Interviewer: The target is an L7Ae/L30e/S12e/Gadd45 family ribosomal protein from Lactobacillaceae, possibly a single domain of it: MNKQKIINFLGIATKASKIITGTELVGNAVAGGKAKLVLVSLDISERSLKDIVNKTDYYQVPMYQVLTDEEIMLATGKNRKLIAITDVGIAKKFKELIN

The starting binder is a nanobody: QVQLVESGGGLVQAGGSLRLSCAVSGRTFSILIVGWFRQAPGKEREFVAGIIWVTGKTYVADSAKGRFTISRDNAKNSVYLQMDSLKPEDTALYYCAAALLLFPGAKPNPEEYDYWGQGTQVTVSS

In silico complex, binder last:
């Protein structure tokens, strides 16, 4: 796993408008089928993590926890704990970069 | 960065019980599934049971359903596999494994697990 490649690719996905950020919007994207993959900050609280894990597990949406708050800020320009990837191809590439 | 130490294996007669323990230490991430796998001689590693650490949701393989129960103890950072009604075909080296990546449903594929313990031997005699 190469974190720099993941950060760079998240920047590409952000510029392509293929992400949704923010707790409420990501939760809605998971429930509504728009979220193909969720990225969760390493710095998220236990309570917030439990909430998103319950939702992603129920709706069977994959999720990864690999980037810090700082790394997410570098990639997206936003201080966010949750990111939904809305594009299937981009989500597949993230799975390859992480695994 | 995550260390897993199994204990509780041994020799037991068919119909008996054992409880395996998996102590989890090191840098643990909040998103974690802990699974038990077993490997009999000449066989591939087989999923037995798993638990999502944060939620407590459990998954048990069909071969173990009704006989094995997986649980956790947050205070001790430990996962347990209670094995009841043991059969000779349960004889295997039992591994605890942890994954920092979460996919929906039970994850029986060992390739999805990032950390592995050394294993503890369970031998069930007739």
């Amino acid at each position: 796993m190469n974190k720099q490649k993941i950060i760079n690719f998240l920047g590409i996905a952000t510029k392509a408008s293929k992400i949704i950020t923010g707790t409420e919007l990501v939760g809605n994207a998971v429930a509504g089928g728009k979220a193909k993959l969720v990225l969760v900050s390493l710095d998220i609280s236990e309570r917030s993590l439990k909430d998103i894990v319950n939702k992603t597990d129920y709706y069977q949406v994959p999720m990864y926890q690999v980037l810090t708050d700082e790394e997410i800020m570098l990639a997206t320009g936003k201080n966010r704990k949750l990111i939904a990837i809305t594009d299937v191809g981009i989500a597949k590439k993230f799975k390859e970069l992480i695994n | 960065q995550v260390q897993l130490v199994e204990s509780g294996g041994g020799l037991v007669q068919a119909g008996g019980s054992l409880r395996l323990s998996c102590a989890v230490s090191g840098r643990t991430f909040s998103i974690l599934i802990v699974g038990w796998f077993r490997q009999a001689p000449g066989k591939e590693r087989e999923f037995v049971a798993g638990i999502i650490w944060v939620t407590g949701k459990t998954y048990v393989a069909d071969s173990a359903k009704g006989r094995f129960t997986i649980s956790r103890d947050n205070a001790k950072n430990s996962v347990y596999l209670q094995m009841d009604s043991l059969k000779p075909e349960d004889t295997a080296l039992y591994y605890c494994a942890a994954a920092l990546l979460l996919f929906p449903g039970a994850k029986p594929n060992p390739e999805e697990y990032d950390y592995w313990g050394q294993g503890t031997q369970v031998t069930v005699s007739s």

How does it sit?

Designer: All the structures and binding effects here are computed predictions rather than measurements. Numbering runs sequentially along each chain, without an antibody scheme.

In CDR1, Phe29 rests on the target's Leu42. In CDR2, Val54 and Thr55 cover a target helix at Leu49, Lys50 and Val53, while Lys57 forms a salt bridge and Tyr59 a hydrogen bond with the target's Asp57. CDR3 residues 101 to 104 lie along the target's Gln60 to Tyr64, a stretch that runs into a strand.

Interviewer: What happens with isoleucine 52 to aspartate, in CDR2?

Designer: Ile52 only grazes the target's Val53 and Asp57. Predicted affinity falls sharply, and the variant has no reliable placement. A carboxylate is probably unwelcome between a hydrophobic side chain and another acid.

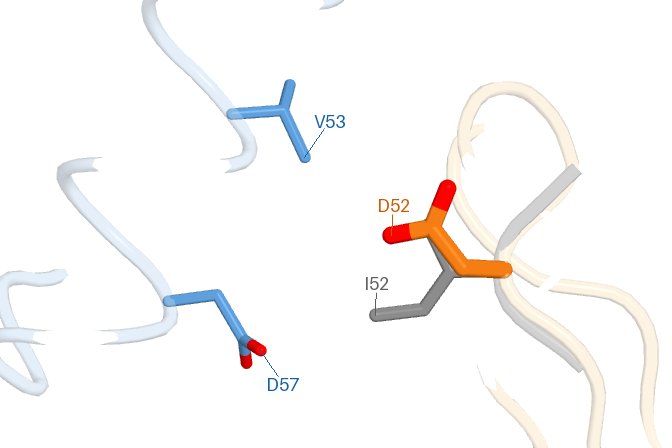
Isoleucine 52 to aspartate, overlaid on the earlier pose, with the old side chain gray, the new one orange and the target's Val53 and Asp57 blue. The close-ups each come from a single predicted structure, whose polar contacts are dashed; the discussion ignores those that don't recur across predictions.

Interviewer: And leucine 102 to phenylalanine?

Designer: Leu102, in CDR3, lies against the target's Met63 and hydrogen-bonds with it, backbone to backbone. Predicted affinity is about unchanged. The ring reaches the target's Val53, Thr56 and Asp57, and the backbone bond survives, which may matter more than side-chain size. The start remains the incumbent, the best design so far.

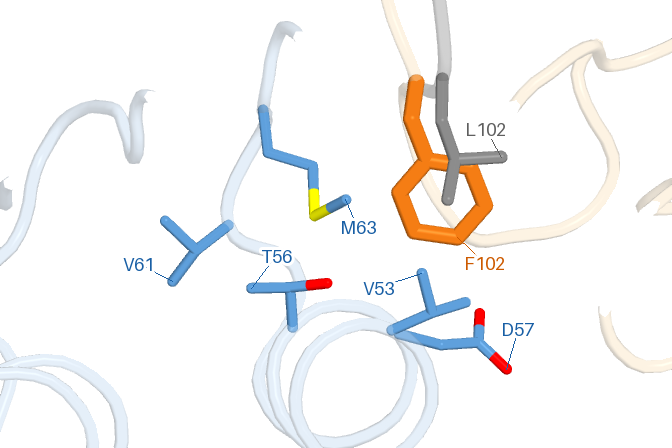
Leucine 102 to phenylalanine, near the target's Val53, Thr56, Asp57 and Met63.

Interviewer: What about leucine 101 to asparagine with phenylalanine 103 to aspartate?

Designer: Leu101 touches the target's Tyr64 and Ile98, and Phe103 its Pro62 and Tyr64. The pair makes no real difference to predicted binding and is not kept. Asn101 hydrogen-bonds to the backbone of the target's Gln65, while Asp103 bonds to its Tyr64 and forms a salt bridge with its Lys95. These polar gains may just offset the lost hydrophobic contact.

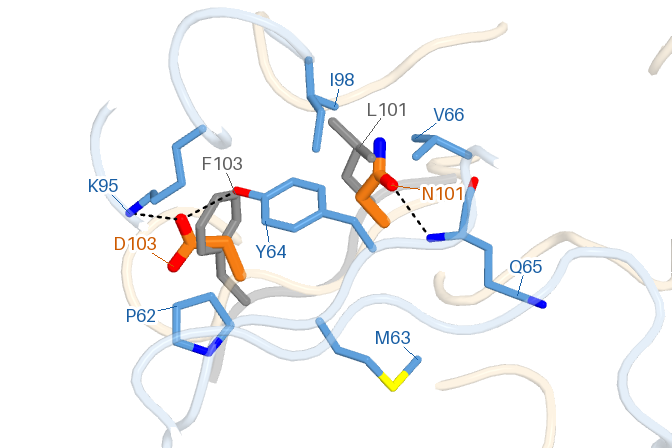
Leucine 101 to asparagine and phenylalanine 103 to aspartate, with the target's Tyr64, Gln65, Lys95 and Ile98.

Interviewer: Take isoleucine 31 to lysine with leucine 102 to proline.

Designer: Ile31, in CDR1, has no lasting contact, while Leu102 pairs with the target's Met63. This variant is less likely to bind, by the model, and its pose is uncertain. Proline has no amide hydrogen and restricts the backbone, so it could disrupt that pairing, though the lysine may contribute too.

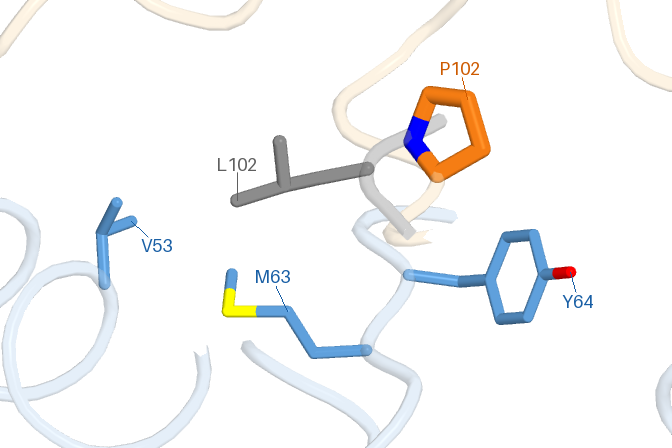
Leucine 102 to proline, beside the target's Val53, Met63 and Tyr64.

Interviewer: How does phenylalanine 103 to tryptophan fare?

Designer: Phe103 rests on the target's Pro62 and Tyr64. Predicted affinity holds roughly level, so the incumbent stays. Trp103 makes no persistent contact, suggesting that aromatic packing here contributes little.

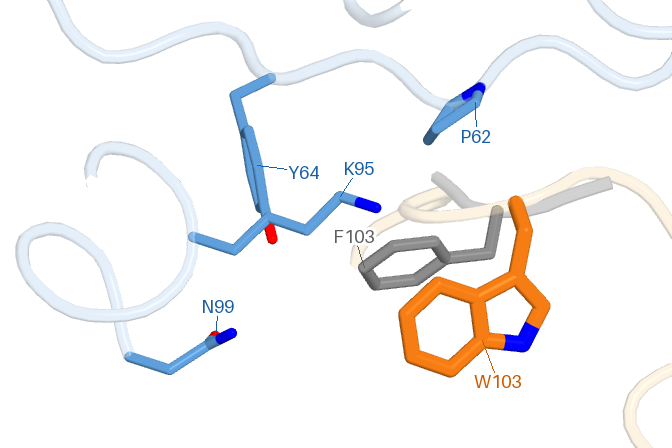
Phenylalanine 103 to tryptophan, near the target's Pro62, Tyr64 and Lys95.

Interviewer: And phenylalanine 29 to leucine with phenylalanine 103 to aspartate?

Designer: The first ring touches the target's Leu42, the second its Pro62 and Tyr64. Predicted affinity increases, making this the incumbent. Leu29 only brushes the target's Gln65, while Asp103 keeps the Pro62 contact and pairs with the target's Lys95. The binder's Lys107 also bridges to the target's Asp57. Charge pairing is a plausible cause, but neither change can take sole credit.

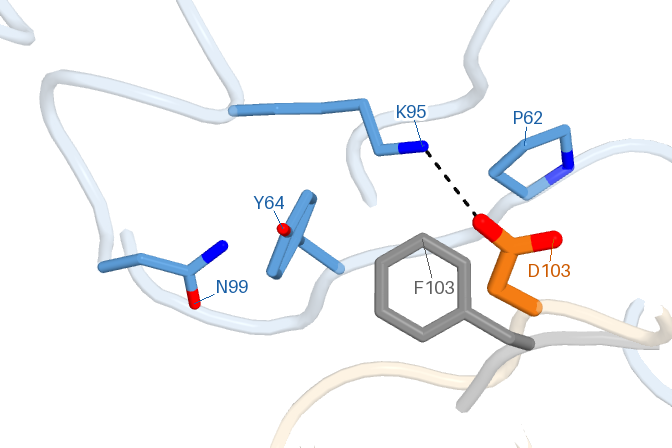
Phenylalanine 103 to aspartate, with the target's Pro62, Tyr64 and Lys95.

Interviewer: What does leucine 100 to glutamine do?

Designer: Leu100, in CDR3, skims the target's Met63, Tyr64 and Gln65. The result is a large predicted gain and a new incumbent. Gln100 lies against Tyr64 and hydrogen-bonds to the Gln65 backbone through both its own backbone and its side chain. CDR1 engages too: Arg27 meets the target's Leu42 and forms a salt bridge with its Asp43, and Leu29 reaches its Glu46, although Lys107 loses its bridge. The amide probably satisfies exposed backbone groups as leucine cannot, helping to seat the neighboring loop.

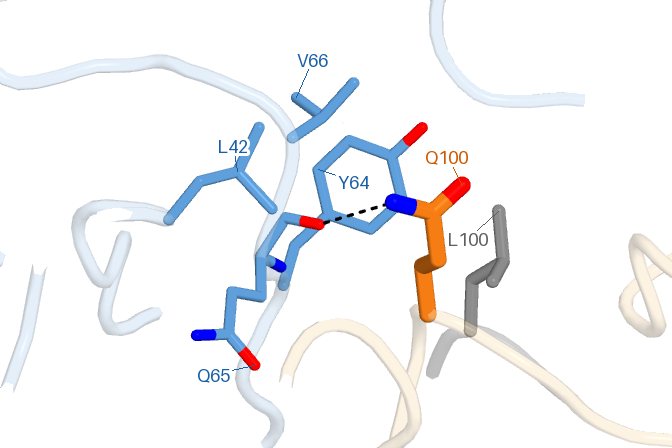
Leucine 100 to glutamine, beside the target's Tyr64, Gln65 and Val66.

Interviewer: What about leucine 29 to glutamine with serine 30 to arginine?

Designer: Leu29 now contacts the target's Glu46 and bonds through its backbone to the target's Gln65; Ser30 lightly touches the target's Leu42 and Gln65. Predicted affinity decreases steeply. Gln29 keeps only glancing contacts, and Arg30 settles on Leu42 while the binder's Arg27 loses both Leu42 and Asp43. The new arginine may displace the existing one, or the glutamine may unseat the loop.

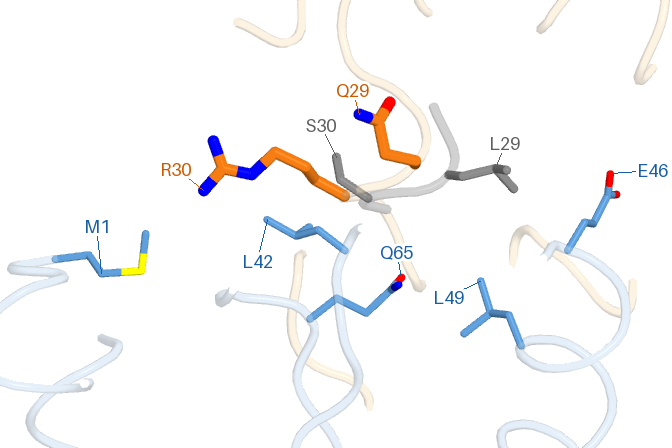
Leucine 29 to glutamine and serine 30 to arginine, near the target's Leu42, Glu46 and Gln65.

Interviewer: And leucine 101 to asparagine by itself?

Designer: Leu101 leans on the target's Tyr64. The change is predicted to impair binding severely. Asn101 still touches Tyr64, but Gln100 loses its side-chain bond to the target's Gln65, and the binder's Lys57 and Pro104 no longer press against the target's Asp57. Leucine may position its neighbors. Asparagine was tolerated earlier, but that was alongside another change and before Gln100 was present.

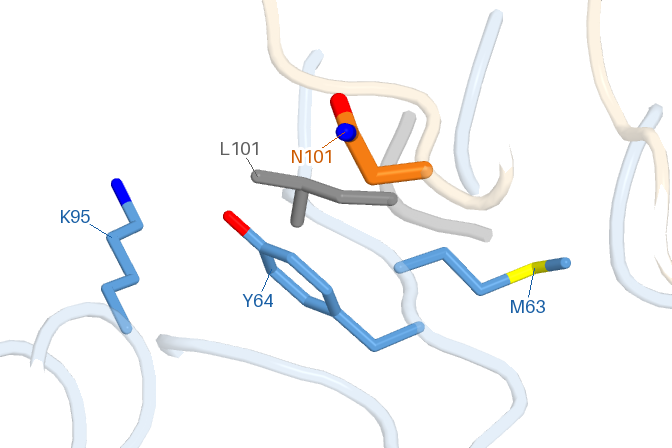
Leucine 101 to asparagine, with the target's Met63, Tyr64 and Lys95.

Interviewer: How about leucine 32 to isoleucine?

Designer: Leu32, in CDR1, lies across the target's Met63, Tyr64 and Gln65. It is a large predicted loss. Ile32 misses Tyr64, and around the target's Asp57, Leu102 gains contact while the binder's Lys57 and Pro104 lose packing. Hydrophobicity hardly changes, so branching nearer the backbone probably spoils the fit.

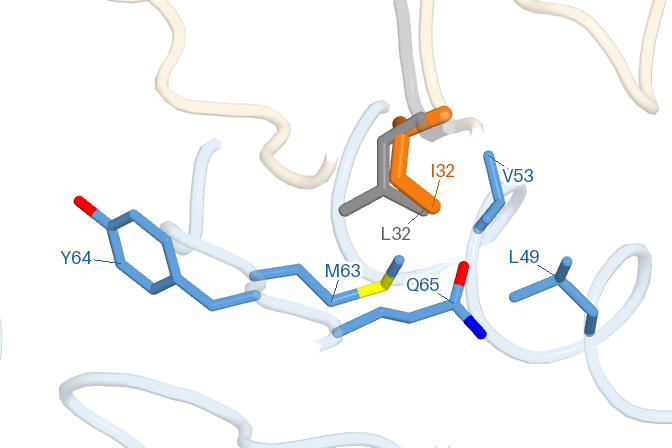
Leucine 32 to isoleucine, against the target's Met63, Tyr64 and Gln65.

Interviewer: Consider serine 30 to asparagine with threonine 55 to glutamine.

Designer: Ser30 sits at the fringe of the target's Leu42 and Gln65, and Thr55 rests on its Val53. By the model, the variant is much less likely to bind. Asn30 gains packing against Leu42, and Gln55 adds a hydrogen bond to the target's Asp57. However, the binder's Lys57 and Pro104 lose their packing there, and Gln100 loses its side-chain bond. The new contacts seem to come at the expense of better ones.

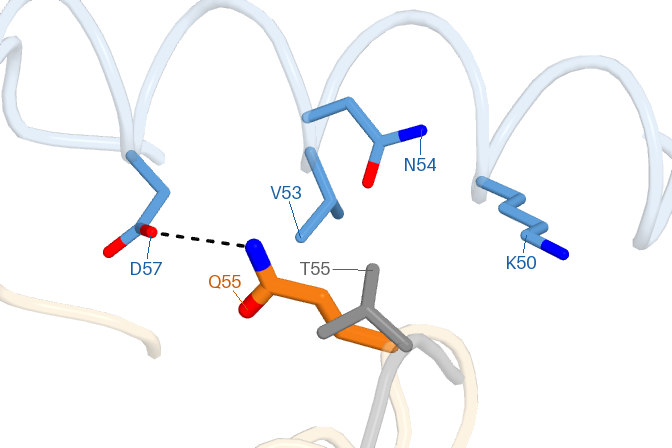
Threonine 55 to glutamine, near the target's Val53 and Asp57.

Interviewer: What about leucine 29 to phenylalanine with glutamine 100 to leucine?

Designer: Both current residues hydrogen-bond to the target's Gln65, with Leu29 also touching its Glu46 and Gln100 its Tyr64. Predicted affinity falls a long way. The restored starting residues make only faint contact, and Arg27 loses its bridge to the target's Asp43. That fits the earlier benefit of Gln100, although the share due to position 29 is unclear.

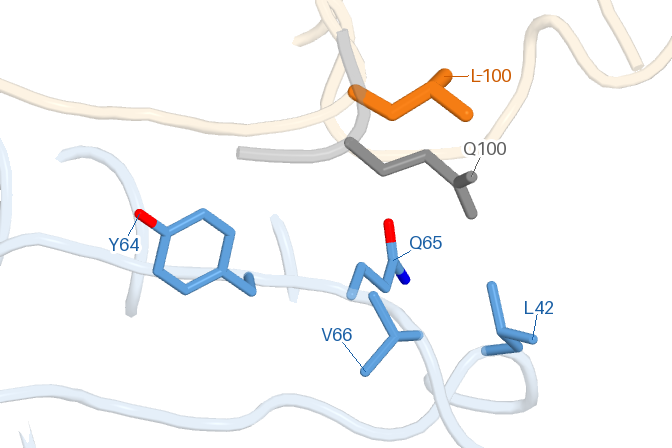
Glutamine 100 to leucine, with the target's Tyr64, Gln65 and Val66.

Interviewer: And glutamine 100 to tryptophan with aspartate 103 to phenylalanine?

Designer: Gln100 holds the target's Tyr64 and Gln65, and Asp103 its Pro62 and Lys95. Together the changes are predicted to impair binding greatly. Trp100 touches the target's Met1 instead, Phe103 finds no stable partner, and Arg27 and Leu29 lose contacts. The rings apparently cannot replace the hydrogen bonds and salt bridge.

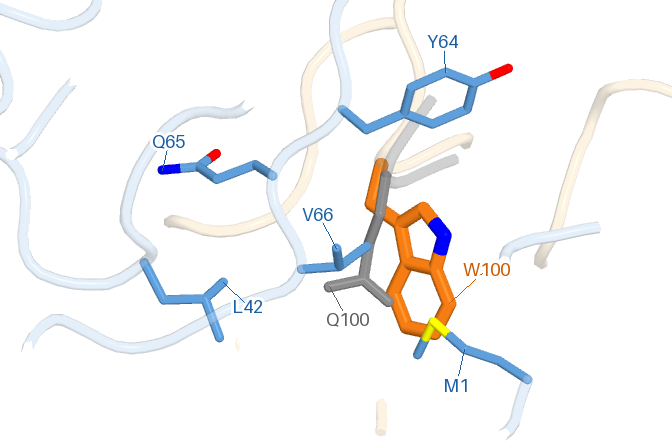
Glutamine 100 to tryptophan, near the target's Met1, Tyr64 and Gln65.

Interviewer: What happens with lysine 57 to arginine and tyrosine 59 to lysine?

Designer: Both CDR2 residues engage the target's Asp57, by salt bridge and hydrogen bond respectively. Predicted affinity rises, and this becomes the incumbent. Arg57 keeps the bridge, Lys59 has no consistent contact, and Leu32 now reaches the target's Leu49. Arginine's broad, flat tip may suit the carboxylate better, or extra positive charge nearby may help; the pair cannot separate these possibilities.

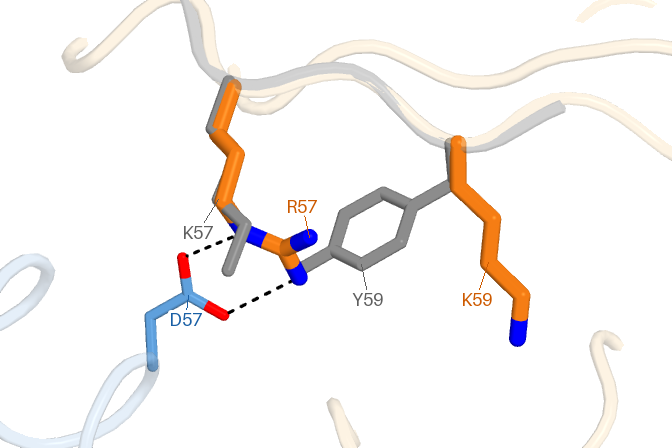
Lysine 57 to arginine and tyrosine 59 to lysine, with the target's Asp57.

Interviewer: And leucine 29 to isoleucine?

Designer: Leu29 has its contact with the target's Glu46 and its backbone bond to the target's Gln65. A large predicted loss follows. Ile29 sustains neither. As at position 32, branching close to the backbone may be a poor fit.

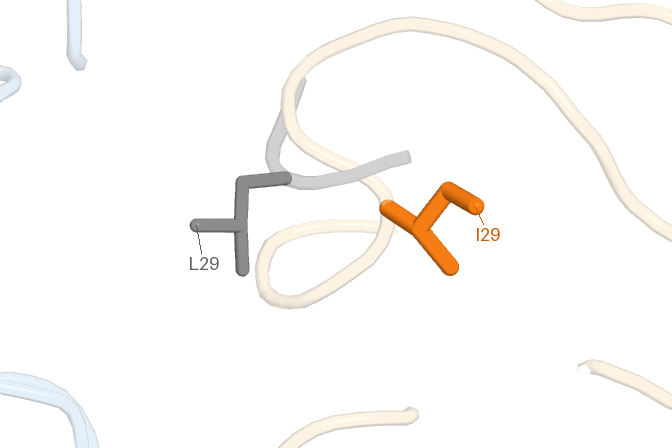
Leucine 29 to isoleucine, with the old binder overlaid on the new pose and no target residue close enough to draw.

Interviewer: What about arginine 57 to glutamine?

Designer: Arg57 lies against the target's Asp57 and pairs with its charge. Predicted affinity decreases sharply, and no dependable pose emerges. Glutamine can hydrogen-bond but is neutral, whereas lysine and arginine both support the interface, so the positive charge seems to be what matters.

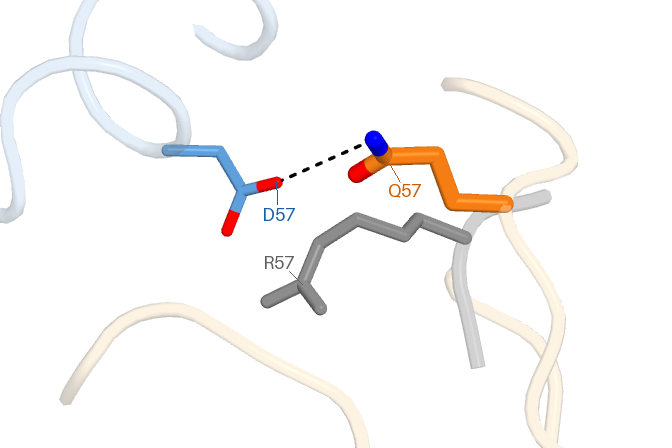
Arginine 57 to glutamine, beside the target's Asp57.

Interviewer: Take glutamine 100 to histidine with aspartate 103 to tryptophan.

Designer: Gln100 contacts the target's Tyr64, Gln65 and Val66, and Asp103 its Pro62 and Lys95. The model makes this variant far less likely to bind. The pose shifts, His100 has no enduring contact, Trp103 merely grazes Pro62, and Arg27 and Leu29 lose contacts again. Histidine may lack glutamine's reach and flexibility, but the salt bridge at 103 disappears at the same time.

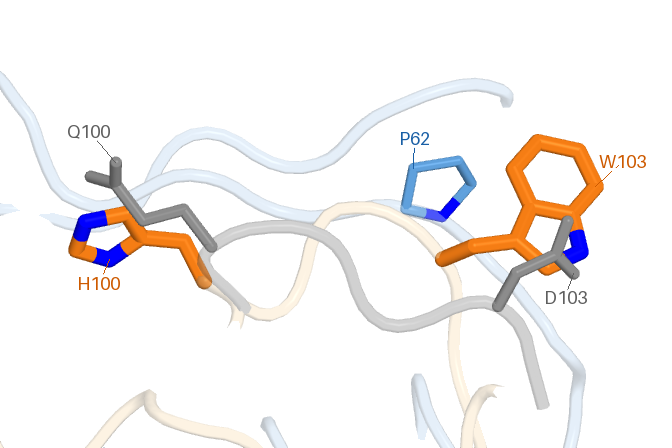
Glutamine 100 to histidine and aspartate 103 to tryptophan, with the old binder overlaid on the new pose and the target's Pro62 drawn.

Interviewer: And isoleucine 52 to lysine with proline 104 to leucine?

Designer: Ile52 now rests on the target's Asp57, and Pro104 on its Asp57, Gln60 and Val61. Predicted affinity falls heavily, and the binder cannot be placed with confidence. Position 52 may be too enclosed for either charge, or CDR3 may need proline's rigidity. Without a trustworthy pose, the cause stays open.

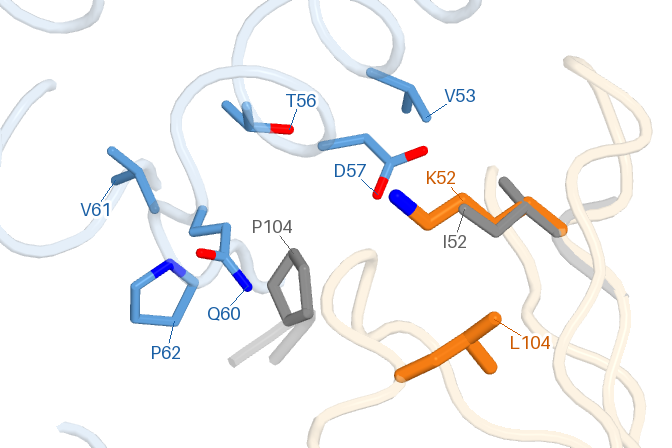
Isoleucine 52 to lysine and proline 104 to leucine, overlaid on the earlier pose near the target's Asp57, Gln60 and Val61.

Interviewer: Which design comes out best overall?

Designer: The incumbent carrying Leu29, Arg57, Lys59, Gln100 and Asp103. Its predicted affinity is far above the start's, and its interface is modelled with confidence.

Its sequence is: QVQLVESGGGLVQAGGSLRLSCAVSGRTLSILIVGWFRQAPGKEREFVAGIIWVTGRTKVADSAKGRFTISRDNAKNSVYLQMDSLKPEDTALYYCAAAQLLDPGAKPNPEEYDYWGQGTQVTVSS

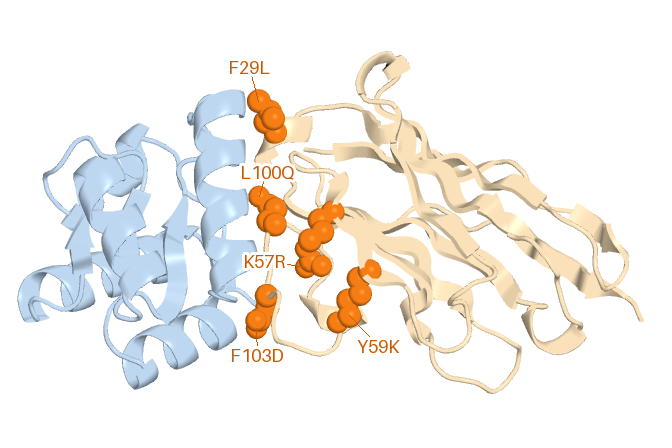
The whole final complex, with the target pale blue, the binder pale orange and the side chains that differ from the start as orange spheres.

Interviewer: So what does this target want from a binder?

Designer: The predictions favor hydrogen bonding along the target's backbone from Met63 to Gln65. Glutamine at binder position 100 is the clearest single gain, and position 102 keeps its backbone pairing with either leucine or phenylalanine.

Around that, they favor complementary charges: arginine or lysine at binder position 57 for the target's Asp57 and, on less direct evidence, Asp103 for its Lys95 and Arg27 for its Asp43. Shape matters too, with leucines preferred at binder positions 29, 32 and 101, and Ile52, Val54, Thr55 and Pro104 retained along the target's helix and adjoining loop.

They argue against isoleucine at 29 or 32, an acid at 52, glutamine at 57, and asparagine at 101 beside Gln100. From paired changes only, they also discourage rings at 100, proline at 102, lysine at 52, leucine at 104 and longer side chains at 30 or 55. An added contact is of little predicted value if it disturbs those already holding the binder in place.